A phenylalanine, the only one at the site, lies on a patch of strands that also carries a tryptophan, two tyrosines and several lysines, with acidic loops nearby. The patch belongs to the target, a rhodanese-related sulfurtransferase from Bacteroidota, and the binder is a 122-residue nanobody. Every structure and outcome here is a computed view of the interface, not a laboratory measurement.

Target sequence: MSEILSWISQWMTSNCNGSWEHMYGVKIGTLDNPGWYVTIDLTDTELESLEMETDVIENTEDDWYYYKGKDKKYFGAGDLNKLEFLLYAFKDLVEKHKA

Starting nanobody: EVQLVESGGGLVQPGGSLRLSCAASGFIFSLATVGWFRQAPGQEREFVALIRSRGSRTDYEDSAKGRFTISRDNAKNTVYLQMNSLKPEDTGVYFCAARGFDLSGLEPTDYWGQGTQVTVSS

Backbone model:
Amino acid sequence: MSEILSWISQWMTSNCNGSWEHMYGVKIGTLDNPGWYVTIDLTDTELESLEMETDVIENTEDDWYYYKGKDKKYFGAGDLNKLEFLLYAFKDLVEKHKA
Amino acid sequence: EVQLVESGGGLVQPGGSLRLSCAASGFIFSLATVGWFRQAPGQEREFVALIRSRGSRTDYEDSAKGRFTISRDNAKNTVYLQMNSLKPEDTGVYFCAARGFDLSGLEPTDYWGQGTQVTVSS
């Protein structure tokens, strides 16, 4: 299992309490633009109050991303090569909060 | 709340032109795929054209190729359909549709406008 997938699994595990995991979670899917999206529920996590948002960063038509933390959610989207980046962006936000 | 508002429909003679506009609000427009569909009386709603969030990628139904041009202006949150060389069979209600995220941002969702009437008649 890749490092970031192991990290996400451990983050999920740390938020499981018998209730949270039945209502909340991590979603990964595709966009028909094309690209990936990542949505992570932050309710009752340490990041529940996260407030940040990038601009849409667009280096080329095939090299772009966007992510935010707002309203108790992390949302990220990016081109087809950005799935791992979006997950690492979330990890960095969690680690900055702990620092 | 998400809103898609079409305008620019009307009555035109065969061979004429119309430009439809779809003004969008309440979702992340720059990430959305936006399209036009039409529905003639007694018919199912048909795909006409779509444009991806990166405006270089468009698709058209066969009869629209060479006659219709879809475009978008992300600064104005607006998509256009330029319709040239109109034919009676182009008559119908034209709906703007978008697939994207509302401002709460959980999953991609489809949104539809109320439609604008296009009538091509001699």

Numbering runs sequentially along each chain and follows no antibody scheme. Each round edits the incumbent, the best design so far, and is judged against it.

Round 1 makes S30→A and L31→I in the binder's CDR1. The starting design has no reliable placement on the target, so the old residues have no assignable contacts. The pair renders the binder stickier in the prediction, and both edits are kept. Binder I31 now rests against target F75, while A30 only grazes target V56. A better hydrophobic fit to the phenylalanine is plausible, though neither edit is tested alone.

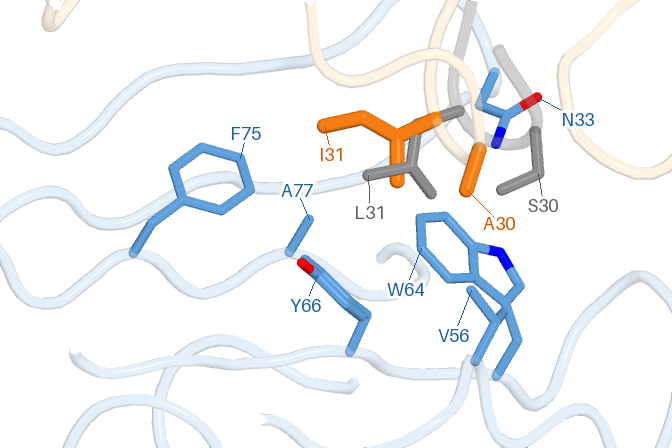
Binder edits L31→I and S30→A near target V56, W64, Y66 and F75, with old side chains in gray, new ones in orange and target residues in blue. Only one of the repeated predictions is pictured each time, with dashes for its possible hydrogen bonds; the description keeps to bonds found in a majority of the models.

Round 2 tries S56→Y in CDR2 and P108→S in CDR3. Binder S56 hydrogen-bonds to target E61, and P108 lies against target Y37. With both edits present, the predicted hold loosens, and the incumbent stays. The variant has no dependable pose. Either a bulky ring replacing a small hydrogen-bond donor or the loss of proline's packing could be responsible.

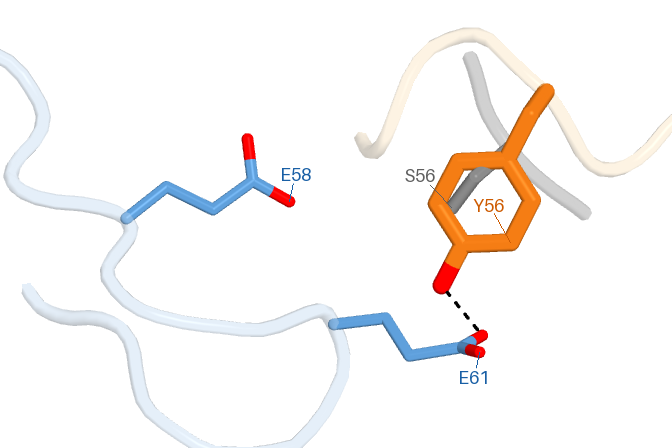
Binder edit S56→Y beside target E58 and E61.

Round 3 makes R52→N and S56→H in CDR2. Binder R52 hydrogen-bonds to the backbone of target D32 and leans on target N33, while S56 bonds to target E61. With these edits, the binder is modelled to hold the target more firmly, and it becomes the incumbent. N52 packs against target N33 and hydrogen-bonds to both its backbone and its side chain, and H56 sits against target E61. Elsewhere, binder L103 gains contact with target F75 and L106 with target D41, while binder R57 loses its hydrogen bond to N33 and its salt bridge to E61. A short amide may match this loop better than a long arginine, but the credit belongs to the pair.

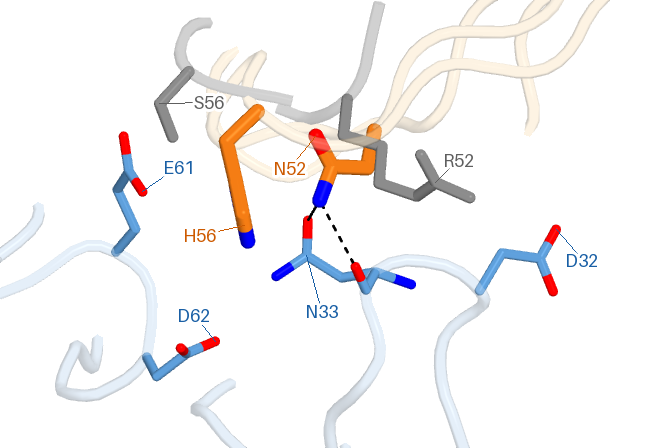
Binder edits R52→N and S56→H with target D32, N33, E61 and D62.

Round 4 pairs R57→F in CDR2 with L103→Q in CDR3. Binder R57 just brushes target N33, P34 and D62. L103 packs against target K68 and F75, and its backbone bonds to target K73. Under these edits, predicted affinity moves downward, and both are dropped. F57 finds no lasting partner, and Q103 has only a hydrogen bond to K68. That bond is probably poor compensation for the lost nonpolar packing, though F57 may contribute to the decline.

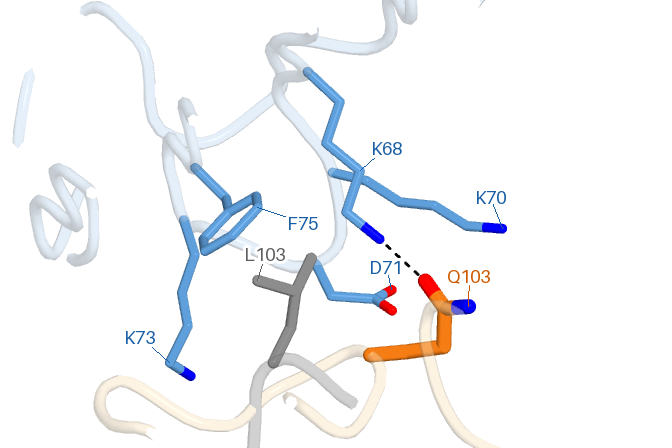
Binder edit L103→Q among target K68, K70, K73 and F75.

Round 5 combines R57→H with L106→I in CDR3. Binder R57 has the same glancing contacts, while L106 touches target K27, T39, D41 and K73 and bonds through its backbone to T39. The edits leave the modelled binder less sticky, so the incumbent stands. No trustworthy pose emerges. Isoleucine's branch near the backbone might disturb the bond to T39, but its effect cannot be separated from the histidine's.

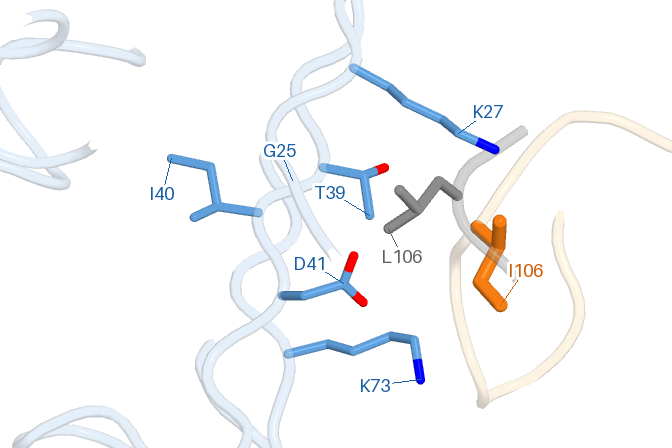
Binder edit L106→I near target K27, T39, D41 and K73.

Round 6 makes G105→P in CDR3, where the glycine lightly touches target K73. With proline present, the hold is expected to loosen, and the edit is discarded. The variant cannot be placed with confidence. Proline restricts the backbone and removes its amide hydrogen, either of which could upset this stretch of the loop.

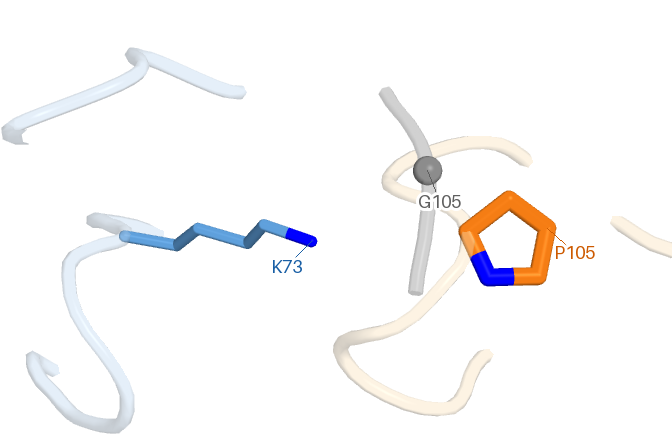
Binder edit G105→P next to target K73.

Round 7 makes L103→Y and L106→N. The first leucine lies on target K68 and F75 with a backbone bond to K73, and the second contacts target K27, T39, D41 and K73. With the pair, the binder is predicted to grip more firmly, and both edits carry forward. Y103 keeps the leucine's contacts and adds packing against K73. N106 retains contact with K27 and T39, including the backbone bond, and now hydrogen-bonds to D41 and K73. Binder R54, G105 and E107 gain interactions with target E61, K73 and Y37 respectively, while binder F101 loses target L31. A ring likely covers more of the lysines' nonpolar stems, and an amide likely suits the charged groups around position 106, though their shares are unknown.

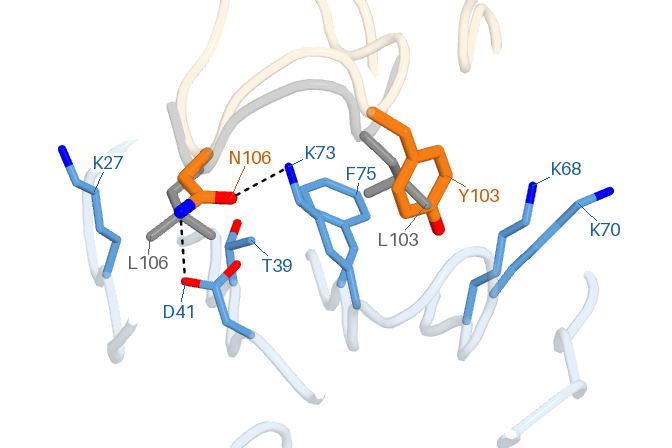
Binder edits L106→N and L103→Y with target T39, D41, K68, K73 and F75.

Round 8 tries R54→Y and G55→I in CDR2. Binder R54 forms a salt bridge with target E58 and lies against target E61 and W64, while G55 has no consistent contact. Under this pair, computed affinity falls sharply, and neither edit is kept. There is no reliable pose to inspect. The lost charge and the lost glycine flexibility are both candidate causes.

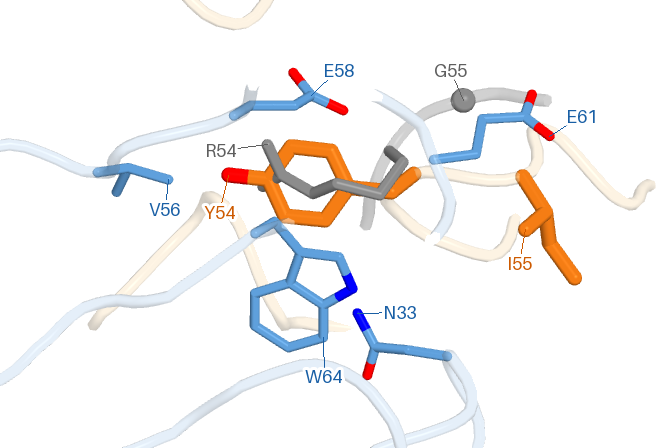
Binder edits R54→Y and G55→I near target E58, E61 and W64.

Round 9 takes G55→I alone, replacing a residue with no steady partner on the target. The edit makes the binder far less sticky in the prediction, and the incumbent remains. The pose is again uncertain, and direct contacts do not explain the result. CDR2 may need a backbone turn that glycine allows and isoleucine resists.

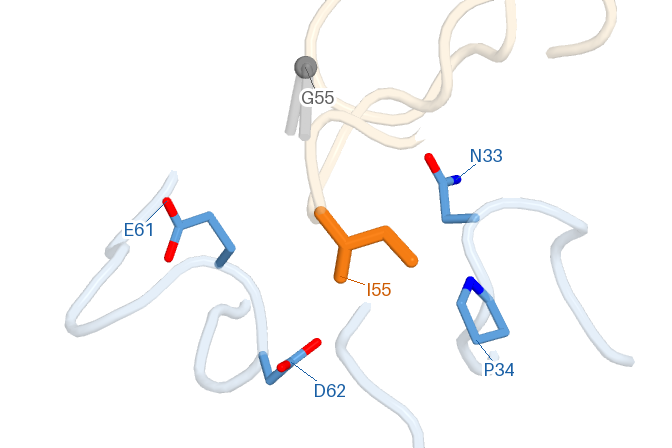
Binder edit G55→I, laid onto the earlier design's pose, with target N33, P34, E61 and D62.

Round 10 makes T33→H in CDR1. Binder T33 both hydrogen-bonds to target D32 and packs against it. With histidine present, the modelled hold loosens greatly, and the edit is dropped. No convincing placement results. The larger ring probably cannot reproduce the threonine's close fit to the aspartate.

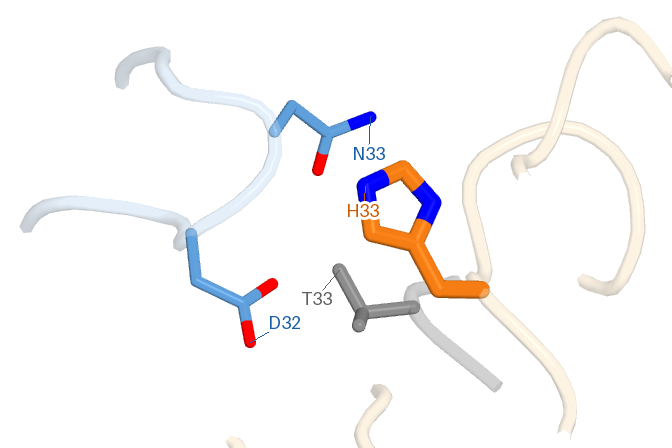
Binder edit T33→H beside target D32 and N33.

Round 11 joins I28→V in CDR1 to R54→Y. Binder I28 sits on target Y66 and F75, and R54 contacts target E58, E61 and W64. With both edits, the binder is expected to hold far less firmly, so the incumbent is unchanged. The variant has no settled pose. Valine may fall short of the aromatic rings, but the arginine edit could account for the whole loss.

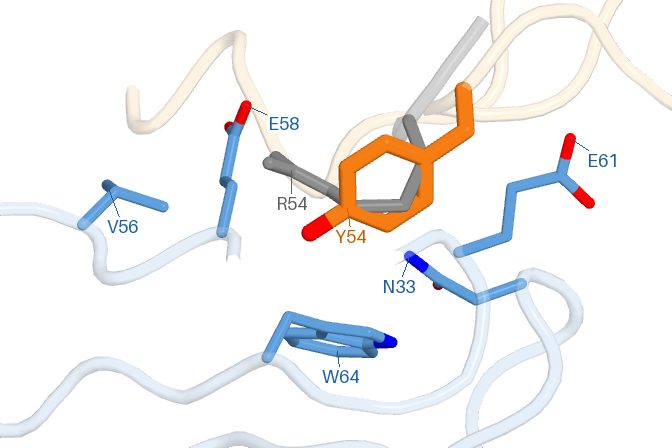
Binder edit R54→Y with target N33, V56, E58, E61 and W64.

Round 12 combines R54→Y with Y103→L. Binder R54 pairs with target E58, and Y103 covers target K68, K73 and F75. Under these edits, predicted affinity drops steeply, and both are set aside. No contacts can be assigned reliably. Earlier incumbents dock with leucine at 103, so suspicion falls mainly on position 54.

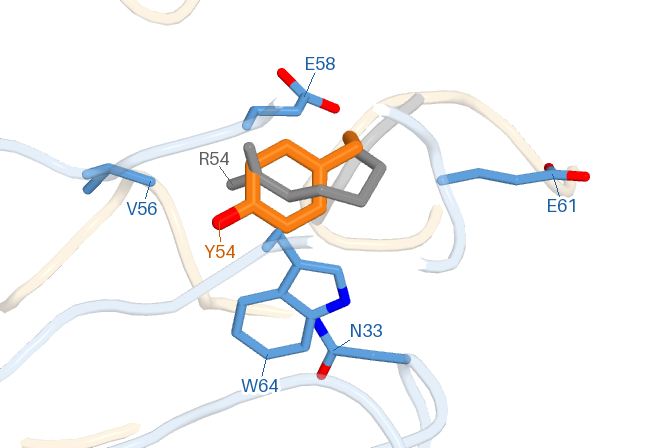
Binder edit R54→Y near target V56, E58, E61 and W64.

Round 13 tests R54→Y by itself, replacing the arginine that bridges to target E58 and leans on E61 and W64. The edit renders the modelled binder much less sticky and is not kept. Once more, no dependable pose appears. This edit is enough for a large loss, so rounds 11 and 12 say little about their other edits. Tyrosine could pack against a tryptophan, but it lacks the positive charge that the two glutamates probably favor.

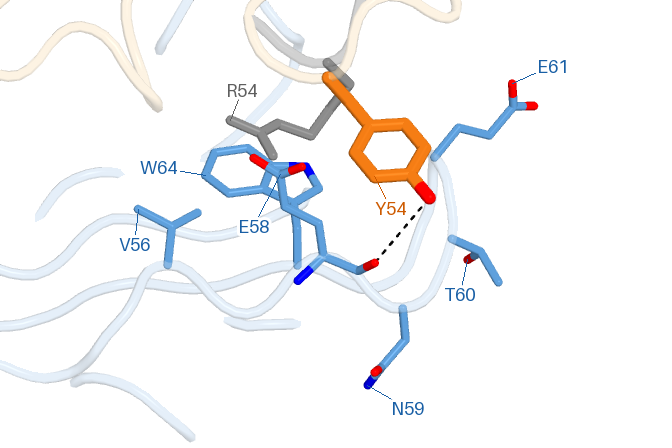
Binder edit R54→Y alongside target E58, N59, T60, E61 and W64.

Round 14 makes R54→Y together with P108→M. Binder R54 has its salt bridge to target E58, and P108 rests on target Y37. With both present, the predicted hold weakens severely, and the incumbent stays. The placement is unresolved. Since R54→Y alone gives a large loss, the methionine's effect is unknown.

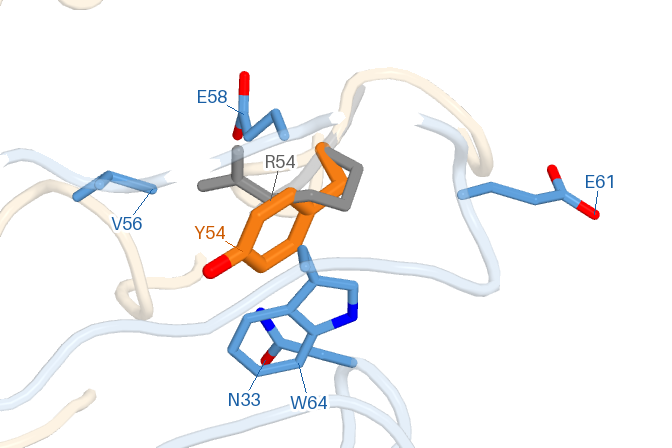
Binder edit R54→Y among target N33, E58, E61 and W64.

Round 15 makes Y103→F. The binder's tyrosine packs against target K68, K73 and F75, with a backbone bond to K73. With phenylalanine, the binder is computed to hold the target more firmly, and it becomes the incumbent. F103 keeps those contacts and adds target K70, although binder N106 gives up its packing on target K27 and its bond to K73. The hydroxyl appears unnecessary, and the plain ring may settle better among the lysine stems.

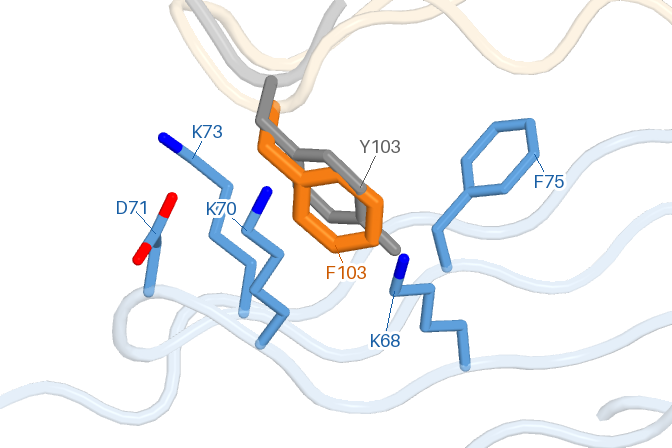
Binder edit Y103→F with target K68, K70, K73 and F75.

Round 16 makes S53→T in CDR2. Binder S53 hydrogen-bonds to target N33 through both backbone and side chain. Under this edit, predicted affinity moves far downward, and serine is retained. T53 keeps the side-chain bond and packs against N33, but the backbone bond is gone. Binder I31 loses target Y66 and E107 loses target Y37, which binder F101 now touches. The extra methyl group may nudge CDR2 and shift the wider interface.

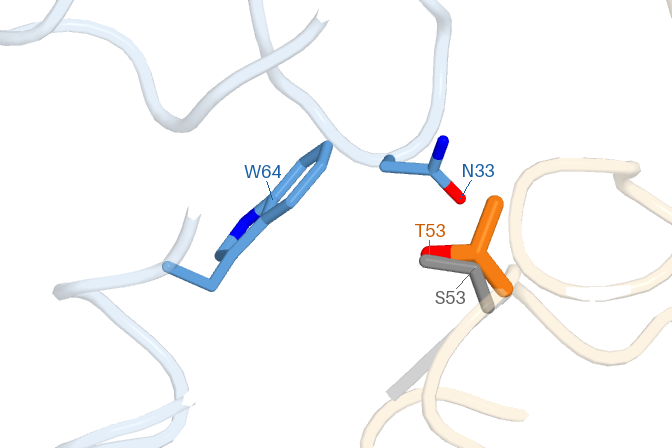
Binder edit S53→T near target N33 and W64.

The best design overall comes from round 15 and carries S30→A, L31→I, R52→N, S56→H, L103→F and L106→N. It is predicted to bind far better than the start, with a confidently modelled interface.

Final sequence: EVQLVESGGGLVQPGGSLRLSCAASGFIFAIATVGWFRQAPGQEREFVALINSRGHRTDYEDSAKGRFTISRDNAKNTVYLQMNSLKPEDTGVYFCAARGFDFSGNEPTDYWGQGTQVTVSS

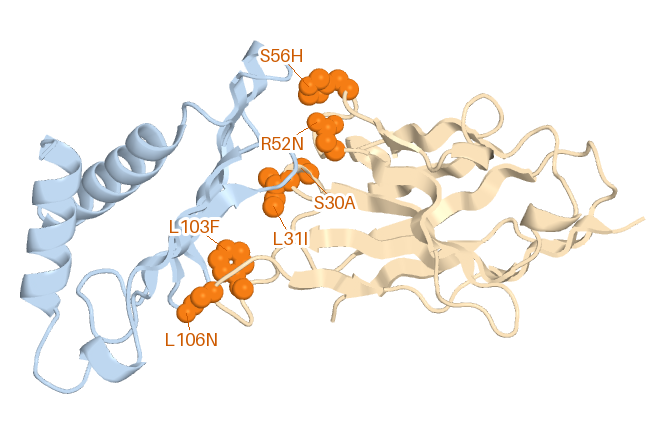
The whole final complex, with the target in pale blue, the binder in pale orange and side chains that differ from the start as orange spheres.

The predictions favor a binder that covers target F75 and its neighbors with nonpolar side chains. Binder I28 and I31 lie on target Y66 and F75, F101 on target T39 and F75, and F103 against F75 and the lysine stems. Further along CDR3, the amide of N106 bonds to target D41, E107 forms a salt bridge with target K27, and P108 rests on target Y37. Backbone bonds from binder positions 103 and 106 tie this loop to target K73 and T39.

On the acidic side of the site, the predictions favor compact polar residues and a positive charge: binder T33 at target D32, N52 and S53 at target N33, and R54 at target E58, with H56 against target E61. They disfavor histidine at binder position 33, threonine at 53, tyrosine at 54, isoleucine for the glycine at 55 and proline for the glycine at 105. Glutamine at 103 also looks worth avoiding, though that evidence comes only from a paired edit.